Nanobody replacements on a helical bacterial surface

The surface this nanobody covers is mostly helical, mixing leucine and alanine side chains with charged glutamates, arginines and a lysine. It belongs to a protein from Alphaproteobacteria listed under the name Membrane fusogenic activity. All structures and binding outcomes here are computed, not measured.

Target sequence: MSTIDRLAEKLAEDTLKVQDALQEDRLYTEVAQVLAAASQSLEEAFLTEMRVRLAERKAREFLNTKVAAAKAALESQAPKPEQ

Starting nanobody: EVQLVESGGGLVQAGGSLRLFCAASGFIFDVYIMAWLRQAPGKRREWVADIDILGEKDYADSVKDRFTISRDNAKNTVSLQMNSLKPEDTAIYFCARLTFSGSSSGYDSLGDNTYWGQGTQVTVSS

In silico complex, binder last:
Amino acid sequence: MSTIDRLAEKLAEDTLKVQDALQEDRLYTEVAQVLAAASQSLEEAFLTEMRVRLAERKAREFLNTKVAAAKAALESQAPKPEQ
Amino acid sequence: EVQLVESGGGLVQAGGSLRLFCAASGFIFDVYIMAWLRQAPGKRREWVADIDILGEKDYADSVKDRFTISRDNAKNTVSLQMNSLKPEDTAIYFCARLTFSGSSSGYDSLGDNTYWGQGTQVTVSS
């Protein structure tokens, strides 16, 4: 893909890692602000990469909580052991 | 060019409702945090609500439970449903594209680096 796309992908990957390390869920907006001063094309490519990664993460969190709830429900419905 | 055009303002009696709309163009709408700001006569512009790129919403305490922000990425629009309106809600309401998701850094600074439209007047009579 284009140089802009490759740079945006790498920056988004790194930004998400830093967000996790600092526990700052919206750090990417500050990175985007820095990019806006230099290149609107790179800013928008970066934000596109961020949205995809954050949406995927949110979907995985939902899936994990669904599985955990189902396991807990099955355990609470199990017959009580005799004796 | 970034354009934000607000509509739906007007005069309404206390306890009433209004729905504001914002049409956006000139940027990739889906990937930006969108917000509503307001400015009452003689006061600073204040943040009212925002909606992030995943659809998560946040509200100022003064409007929580009465206002609902929504976005339609297919139509590039943001809306603000305002219920149980009070005279203190009287203001010019602005649609904004946030360059900084600033509720954690102080929402009174959102106006310095934010794109916003011309505004739409909302007047709530007692």

Numbering is sequential along each chain and follows no antibody scheme. CDR1, CDR2 and CDR3 are the nanobody's binding loops. Each round tests one replacement against the working design, the best so far, beginning with the starting nanobody.

1. Problem: Binder Ile28, in CDR1, rests against target Glu44. What follows from changing isoleucine 28 to proline? Solution: Predicted binding is weaker, and Ile28 stays. The variant has no reliable placement on the target, so its contacts are unknown. Proline restricts the backbone and lacks an amide hydrogen, either of which could disturb this loop.

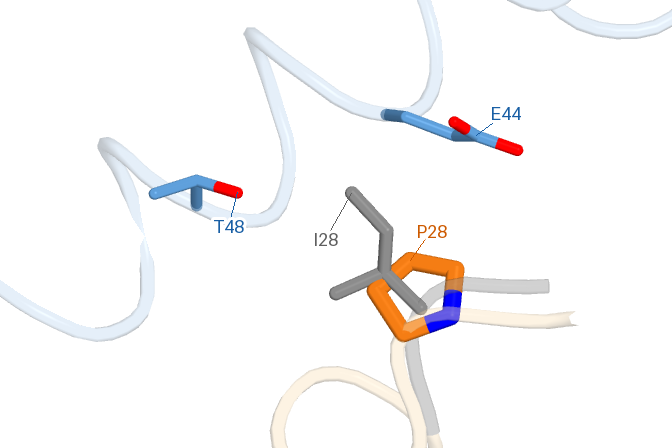
Isoleucine 28 to proline beside target Glu44 and Thr48, with the old side chain gray, the new one orange and target residues blue. The close-ups each come from a single predicted structure, whose polar contacts are dashed; the text counts only contacts that most of the models share.

2. Problem: Binder Asp52, in CDR2, only grazes target Arg26. How does the design fare on changing aspartate 52 to leucine? Solution: The modelled interface deteriorates, so the replacement is dropped. No dependable arrangement of the complex emerges. Aspartate may offer useful negative charge near the arginine or support the loop's shape, but so faint a contact does not settle the reason.

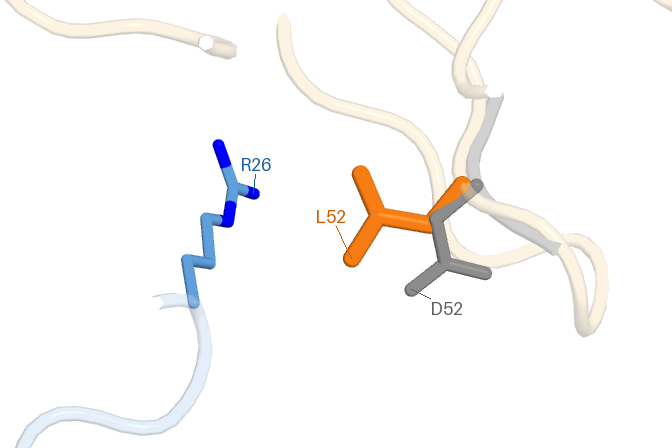
Aspartate 52 to leucine, shown with target Arg26.

3. Problem: In CDR2, binder Ile53 lies against target Tyr28 and Arg51, with a backbone hydrogen bond to the latter. What is the effect of changing isoleucine 53 to aspartate? Solution: The replacement is computed to be unfavorable, and Ile53 remains. The variant cannot be positioned with confidence. Although aspartate could in principle pair with arginine, this site probably prefers a nonpolar group against the tyrosine ring and the arginine's carbon chain.

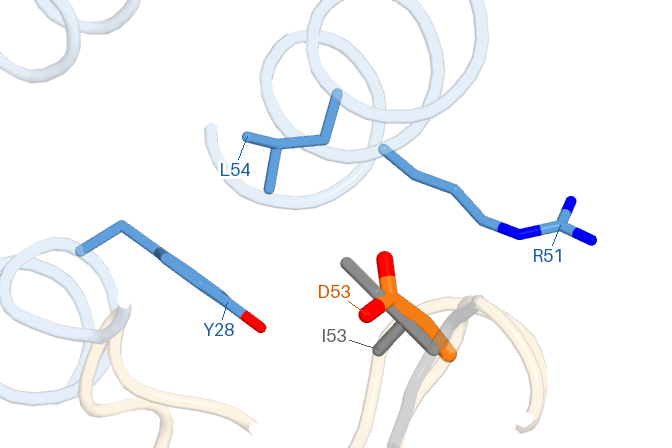
Isoleucine 53 to aspartate, laid onto the earlier design's pose, with target Tyr28, Arg51 and Leu54.

4. Problem: Binder Tyr32, in CDR1, hydrogen bonds to target Glu43 and presses against Glu43, Glu44 and Leu47. What comes of changing tyrosine 32 to tryptophan? Solution: Weaker binding is predicted, and the working design keeps Tyr32. There is no trustworthy model of the new contacts. Tryptophan is bulkier and has no hydroxyl, so it plausibly fails to reproduce tyrosine's fit and hydrogen bond.

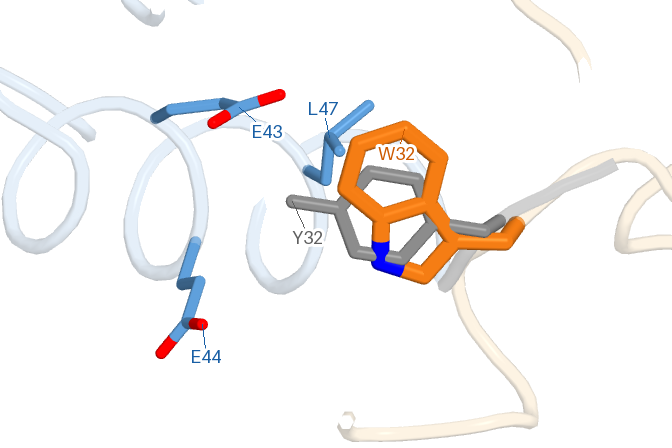
Tyrosine 32 to tryptophan among target Glu43, Glu44 and Leu47.

5. Problem: Binder Thr99, in CDR3, makes only light contact with target Thr29 and Gln33. What happens on changing threonine 99 to tyrosine? Solution: The modelled interface improves, and Tyr99 enters the working design. It lies against target Ala32 and Gln33 and hydrogen bonds to Glu43. Elsewhere, binder Ile28 gains a backbone hydrogen bond to target Glu44, while binder Ile33 loses its packing with target Arg26. The ring likely fills space that threonine leaves open and carries a hydroxyl far enough to reach the glutamate.

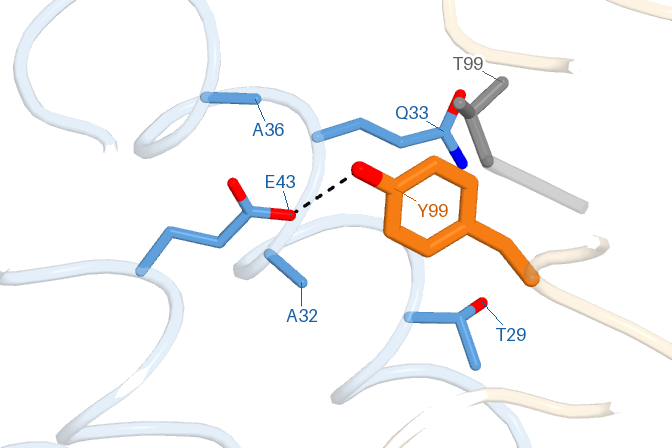
Threonine 99 to tyrosine, with target Thr29, Ala32, Gln33, Ala36 and Glu43.

6. Problem: Binder Ile53 now contacts target Arg51 through packing and a backbone hydrogen bond. How does changing isoleucine 53 to methionine compare? Solution: Predicted binding is stronger, so Met53 is carried forward with Tyr99. Methionine preserves those interactions and also reaches target Tyr28. Binder Asp50 gains a salt bridge to target Arg26, and binder Tyr32 and Tyr99 gain packing with target Glu44 and Glu43, respectively. A flexible, unbranched nonpolar chain may let the whole nanobody settle more snugly.

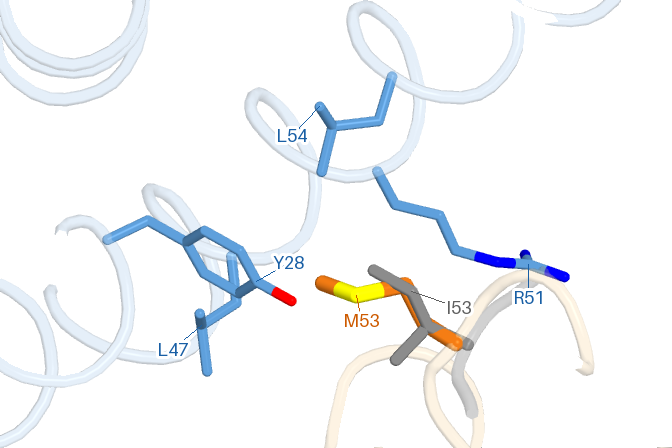
Isoleucine 53 to methionine near target Tyr28, Leu47, Arg51 and Leu54.

7. Problem: Binder Val31, in CDR1, sits against target Leu47 and Thr48. What does changing valine 31 to threonine do? Solution: The modelled interface deteriorates sharply, and Val31 is retained. The variant finds no convincing position on the target. Threonine has nearly valine's shape but swaps a methyl for a hydroxyl, which suggests that nonpolar character matters beside target Leu47.

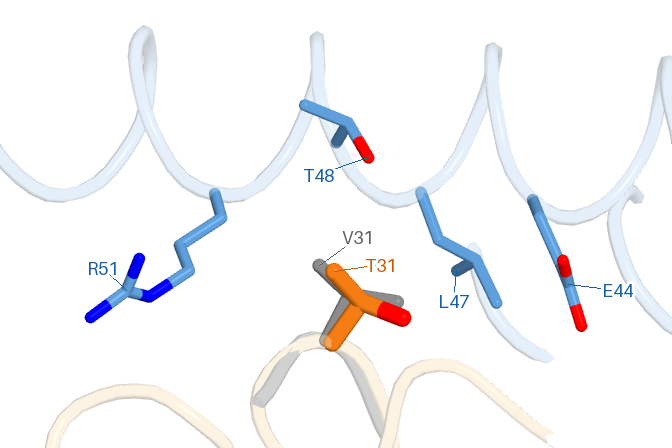
Valine 31 to threonine, with target Glu44, Leu47, Thr48 and Arg51.

8. Problem: In CDR3, binder Gly111 just brushes target Gln33. What results from changing glycine 111 to serine? Solution: Predicted binding is about the same, and the working design keeps Gly111. Serine forms a hydrogen bond to target Gln33. That bond may merely take the place of bonds to water, leaving little net gain.

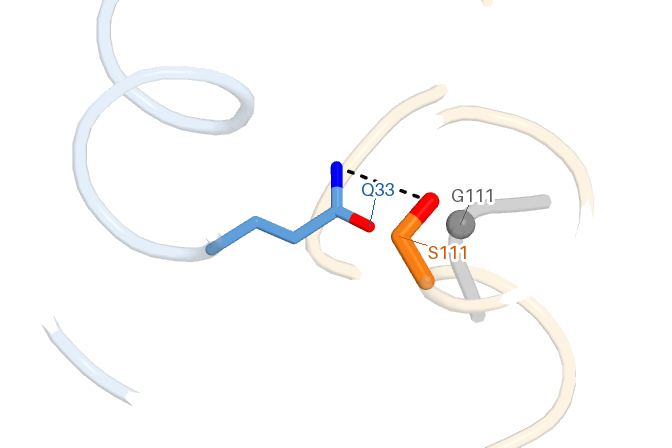
Glycine 111 to serine beside target Gln33.

9. Problem: Binder Tyr99 lies against target Ala32, Gln33 and Glu43 and hydrogen bonds to Glu43. How does the design respond to changing tyrosine 99 to serine? Solution: This replacement is computed to be unfavorable and is set aside. Serine hydrogen bonds to target Gln33, and binder Met53 gains contact with target Met50. These additions apparently cannot repay the loss of the ring's packing and the bond to Glu43.

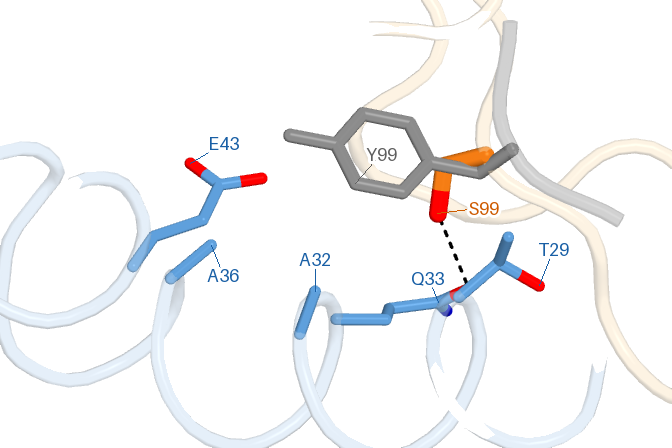
Tyrosine 99 to serine near target Thr29, Ala32, Gln33, Ala36 and Glu43.

10. Problem: Binder Met53 touches target Tyr28 and Arg51 and has a backbone hydrogen bond to Arg51. What follows from changing methionine 53 to phenylalanine? Solution: Predicted binding weakens, so Met53 stays. Phenylalanine contacts target Tyr28, Arg51 and Leu54, but the backbone bond disappears, as does one between binder Gly102 and target Glu30. Binder Val31 and Asn113 gain packing with target Arg51 and Ala36, respectively, and binder Asp58 gains a salt bridge to target Arg26. The rigid ring may shift the nanobody at a cost that outweighs these new contacts.

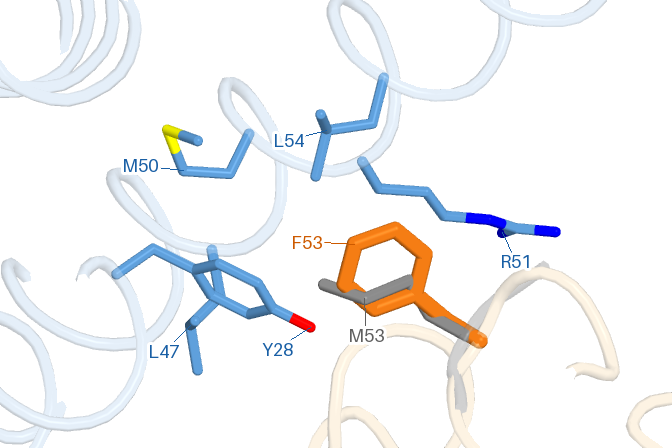
Methionine 53 to phenylalanine among target Tyr28, Leu47, Met50, Arg51 and Leu54.

11. Problem: With binder Met53 still against target Tyr28 and Arg51, what is the effect of changing methionine 53 to aspartate? Solution: Far weaker binding is predicted, and methionine is kept. No reliable complex is available to inspect. As in round 3, the likely cost comes from putting a short, charged group that prefers water where a nonpolar chain had been.

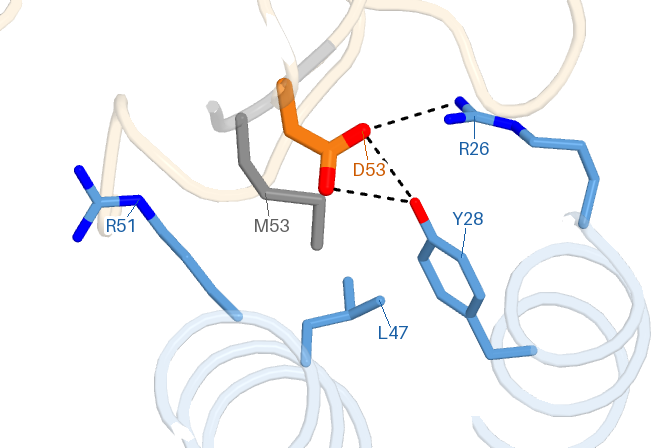
Methionine 53 to aspartate, with target Arg26, Tyr28, Leu47 and Arg51.

12. Problem: Binder Leu54, in CDR2, meets the target's own Leu54 and Ala55. What happens on changing leucine 54 to aspartate? Solution: The replacement is computed to be strongly unfavorable, and leucine remains. The variant's placement is uncertain. A carboxylate is probably a poor partner for these hydrocarbon side chains, even with target Lys58 nearby.

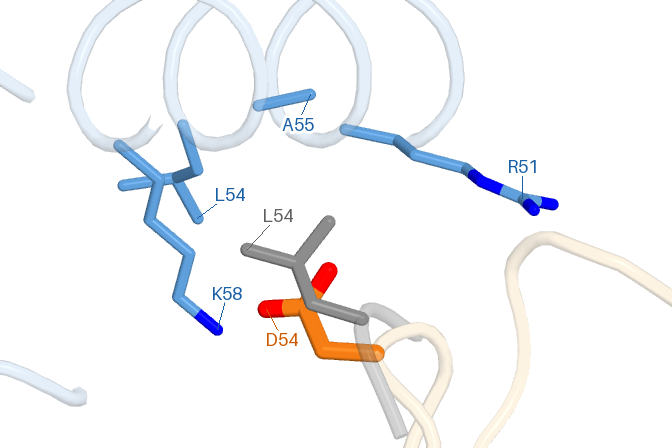
Binder leucine 54 to aspartate beside target Arg51, Leu54, Ala55 and Lys58.

13. Problem: Binder Tyr99 contacts target Ala32, Gln33 and Glu43, hydrogen bonding to the last. What comes of changing tyrosine 99 to phenylalanine? Solution: The modelled interface deteriorates greatly, so Tyr99 stays. Phenylalanine retains only the packing with target Gln33, while binder Met53 picks up target Met50. Since only the hydroxyl is removed, its bond to Glu43 appears central to tyrosine's advantage. Serine may cost less because it can still make a hydrogen bond here.

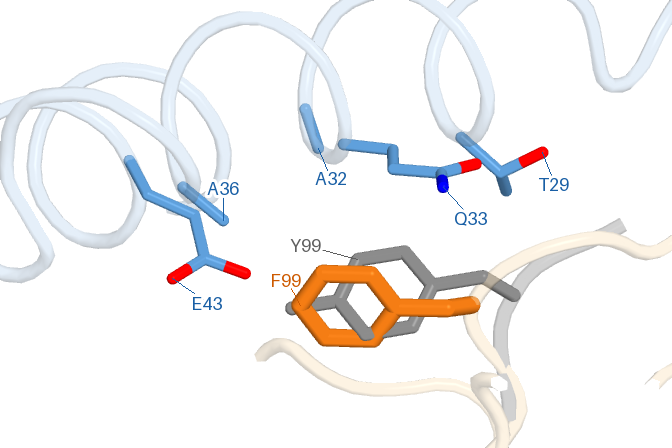
Tyrosine 99 to phenylalanine, with target Thr29, Ala32, Gln33, Ala36 and Glu43.

14. Problem: Binder Leu54 rests on target Leu54 and Ala55. How does changing leucine 54 to asparagine turn out? Solution: Predicted binding is much weaker, and the replacement is discarded. The new contacts cannot be assigned with confidence. Neutral asparagine shares aspartate's large penalty, which points to lost hydrophobic contact rather than charge alone.

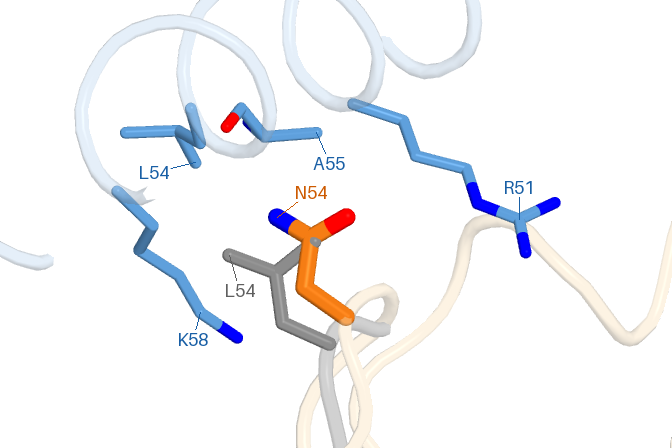
Binder leucine 54 to asparagine near target Arg51, Leu54, Ala55 and Lys58.

15. Problem: Binder Ile28 leans on target Glu44 and has a backbone hydrogen bond to it. What does changing isoleucine 28 to lysine do? Solution: The replacement is computed to be favorable, and Lys28 joins Met53 and Tyr99 in the working design. Lysine keeps those interactions and adds packing with target Thr48, while binder Asp30 gains a backbone hydrogen bond to target Arg51. Its longer reach probably helps. Positive charge may also suit the nearby glutamate, although no salt bridge to it is modelled.

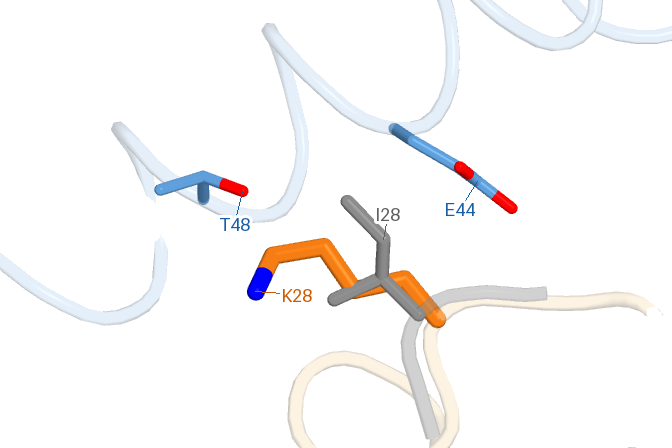
Isoleucine 28 to lysine, shown with target Glu44 and Thr48.

16. Problem: Binder Asn113, in CDR3, lies against target Gln33 and makes a backbone hydrogen bond to it. What results from changing asparagine 113 to serine? Solution: Predicted binding is essentially unchanged, and Asn113 stays. Serine makes the same contacts, although the backbone bond between binder Asp30 and target Arg51 is lost. Position 113 may work largely through its backbone, which either residue can supply.

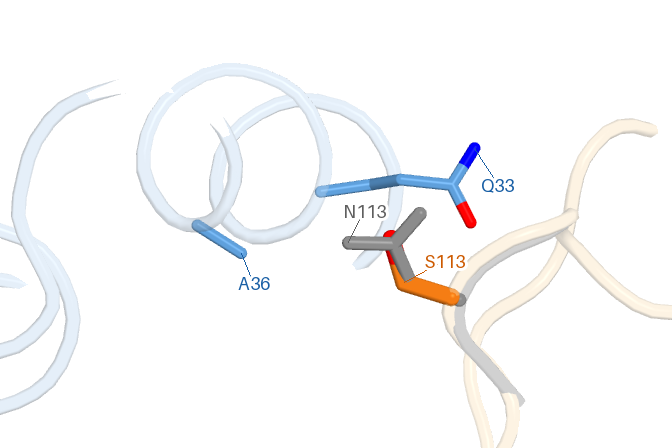
Asparagine 113 to serine beside target Gln33 and Ala36.

The best design overall combines threonine 99 to tyrosine, isoleucine 53 to methionine and isoleucine 28 to lysine. Its predicted binding is far stronger than the starting nanobody's, and its interface is modelled with moderate confidence.

Final nanobody: EVQLVESGGGLVQAGGSLRLFCAASGFKFDVYIMAWLRQAPGKRREWVADIDMLGEKDYADSVKDRFTISRDNAKNTVSLQMNSLKPEDTAIYFCARLYFSGSSSGYDSLGDNTYWGQGTQVTVSS

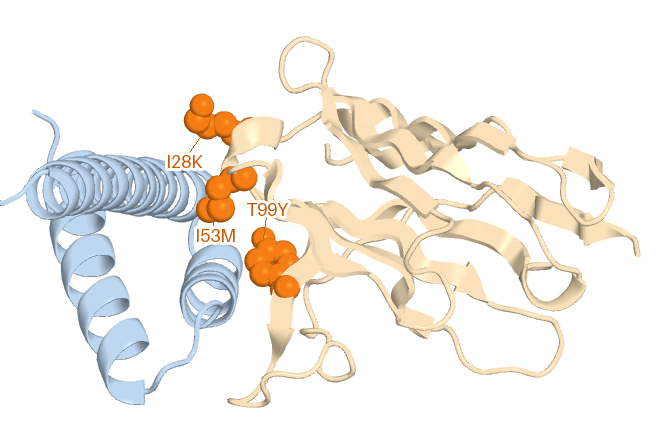
The whole final complex, with the target pale blue, the binder pale orange and side chains that differ from the start as orange spheres.

On this target, the predictions favor nonpolar contact along the helical stretch from Leu47 to Ala55. In the binder, that means valine at 31, leucine at 54 and a flexible methionine at 53, which reaches target Tyr28, Met50 and Arg51 in the final model. They also favor tyrosines at binder positions 32 and 99, each hydrogen bonding to target Glu43, and a long lysine at 28 beside target Glu44 and Thr48.

Around these contacts, binder Asp30, Asp50 and Glu56 form modelled salt bridges with target Arg51, Arg26 and Lys58, respectively, though no round tests them directly. CDR3 adds backbone hydrogen bonds to target Thr29, Glu30 and Gln33, and tolerates serine at 111 or 113 without clear gain.

The predictions weigh most heavily against polar replacements at binder positions 31, 53 and 54, and against removing just the hydroxyl of Tyr99. They also disfavor proline at 28, tryptophan at 32, leucine at 52, phenylalanine at 53 and serine at 99.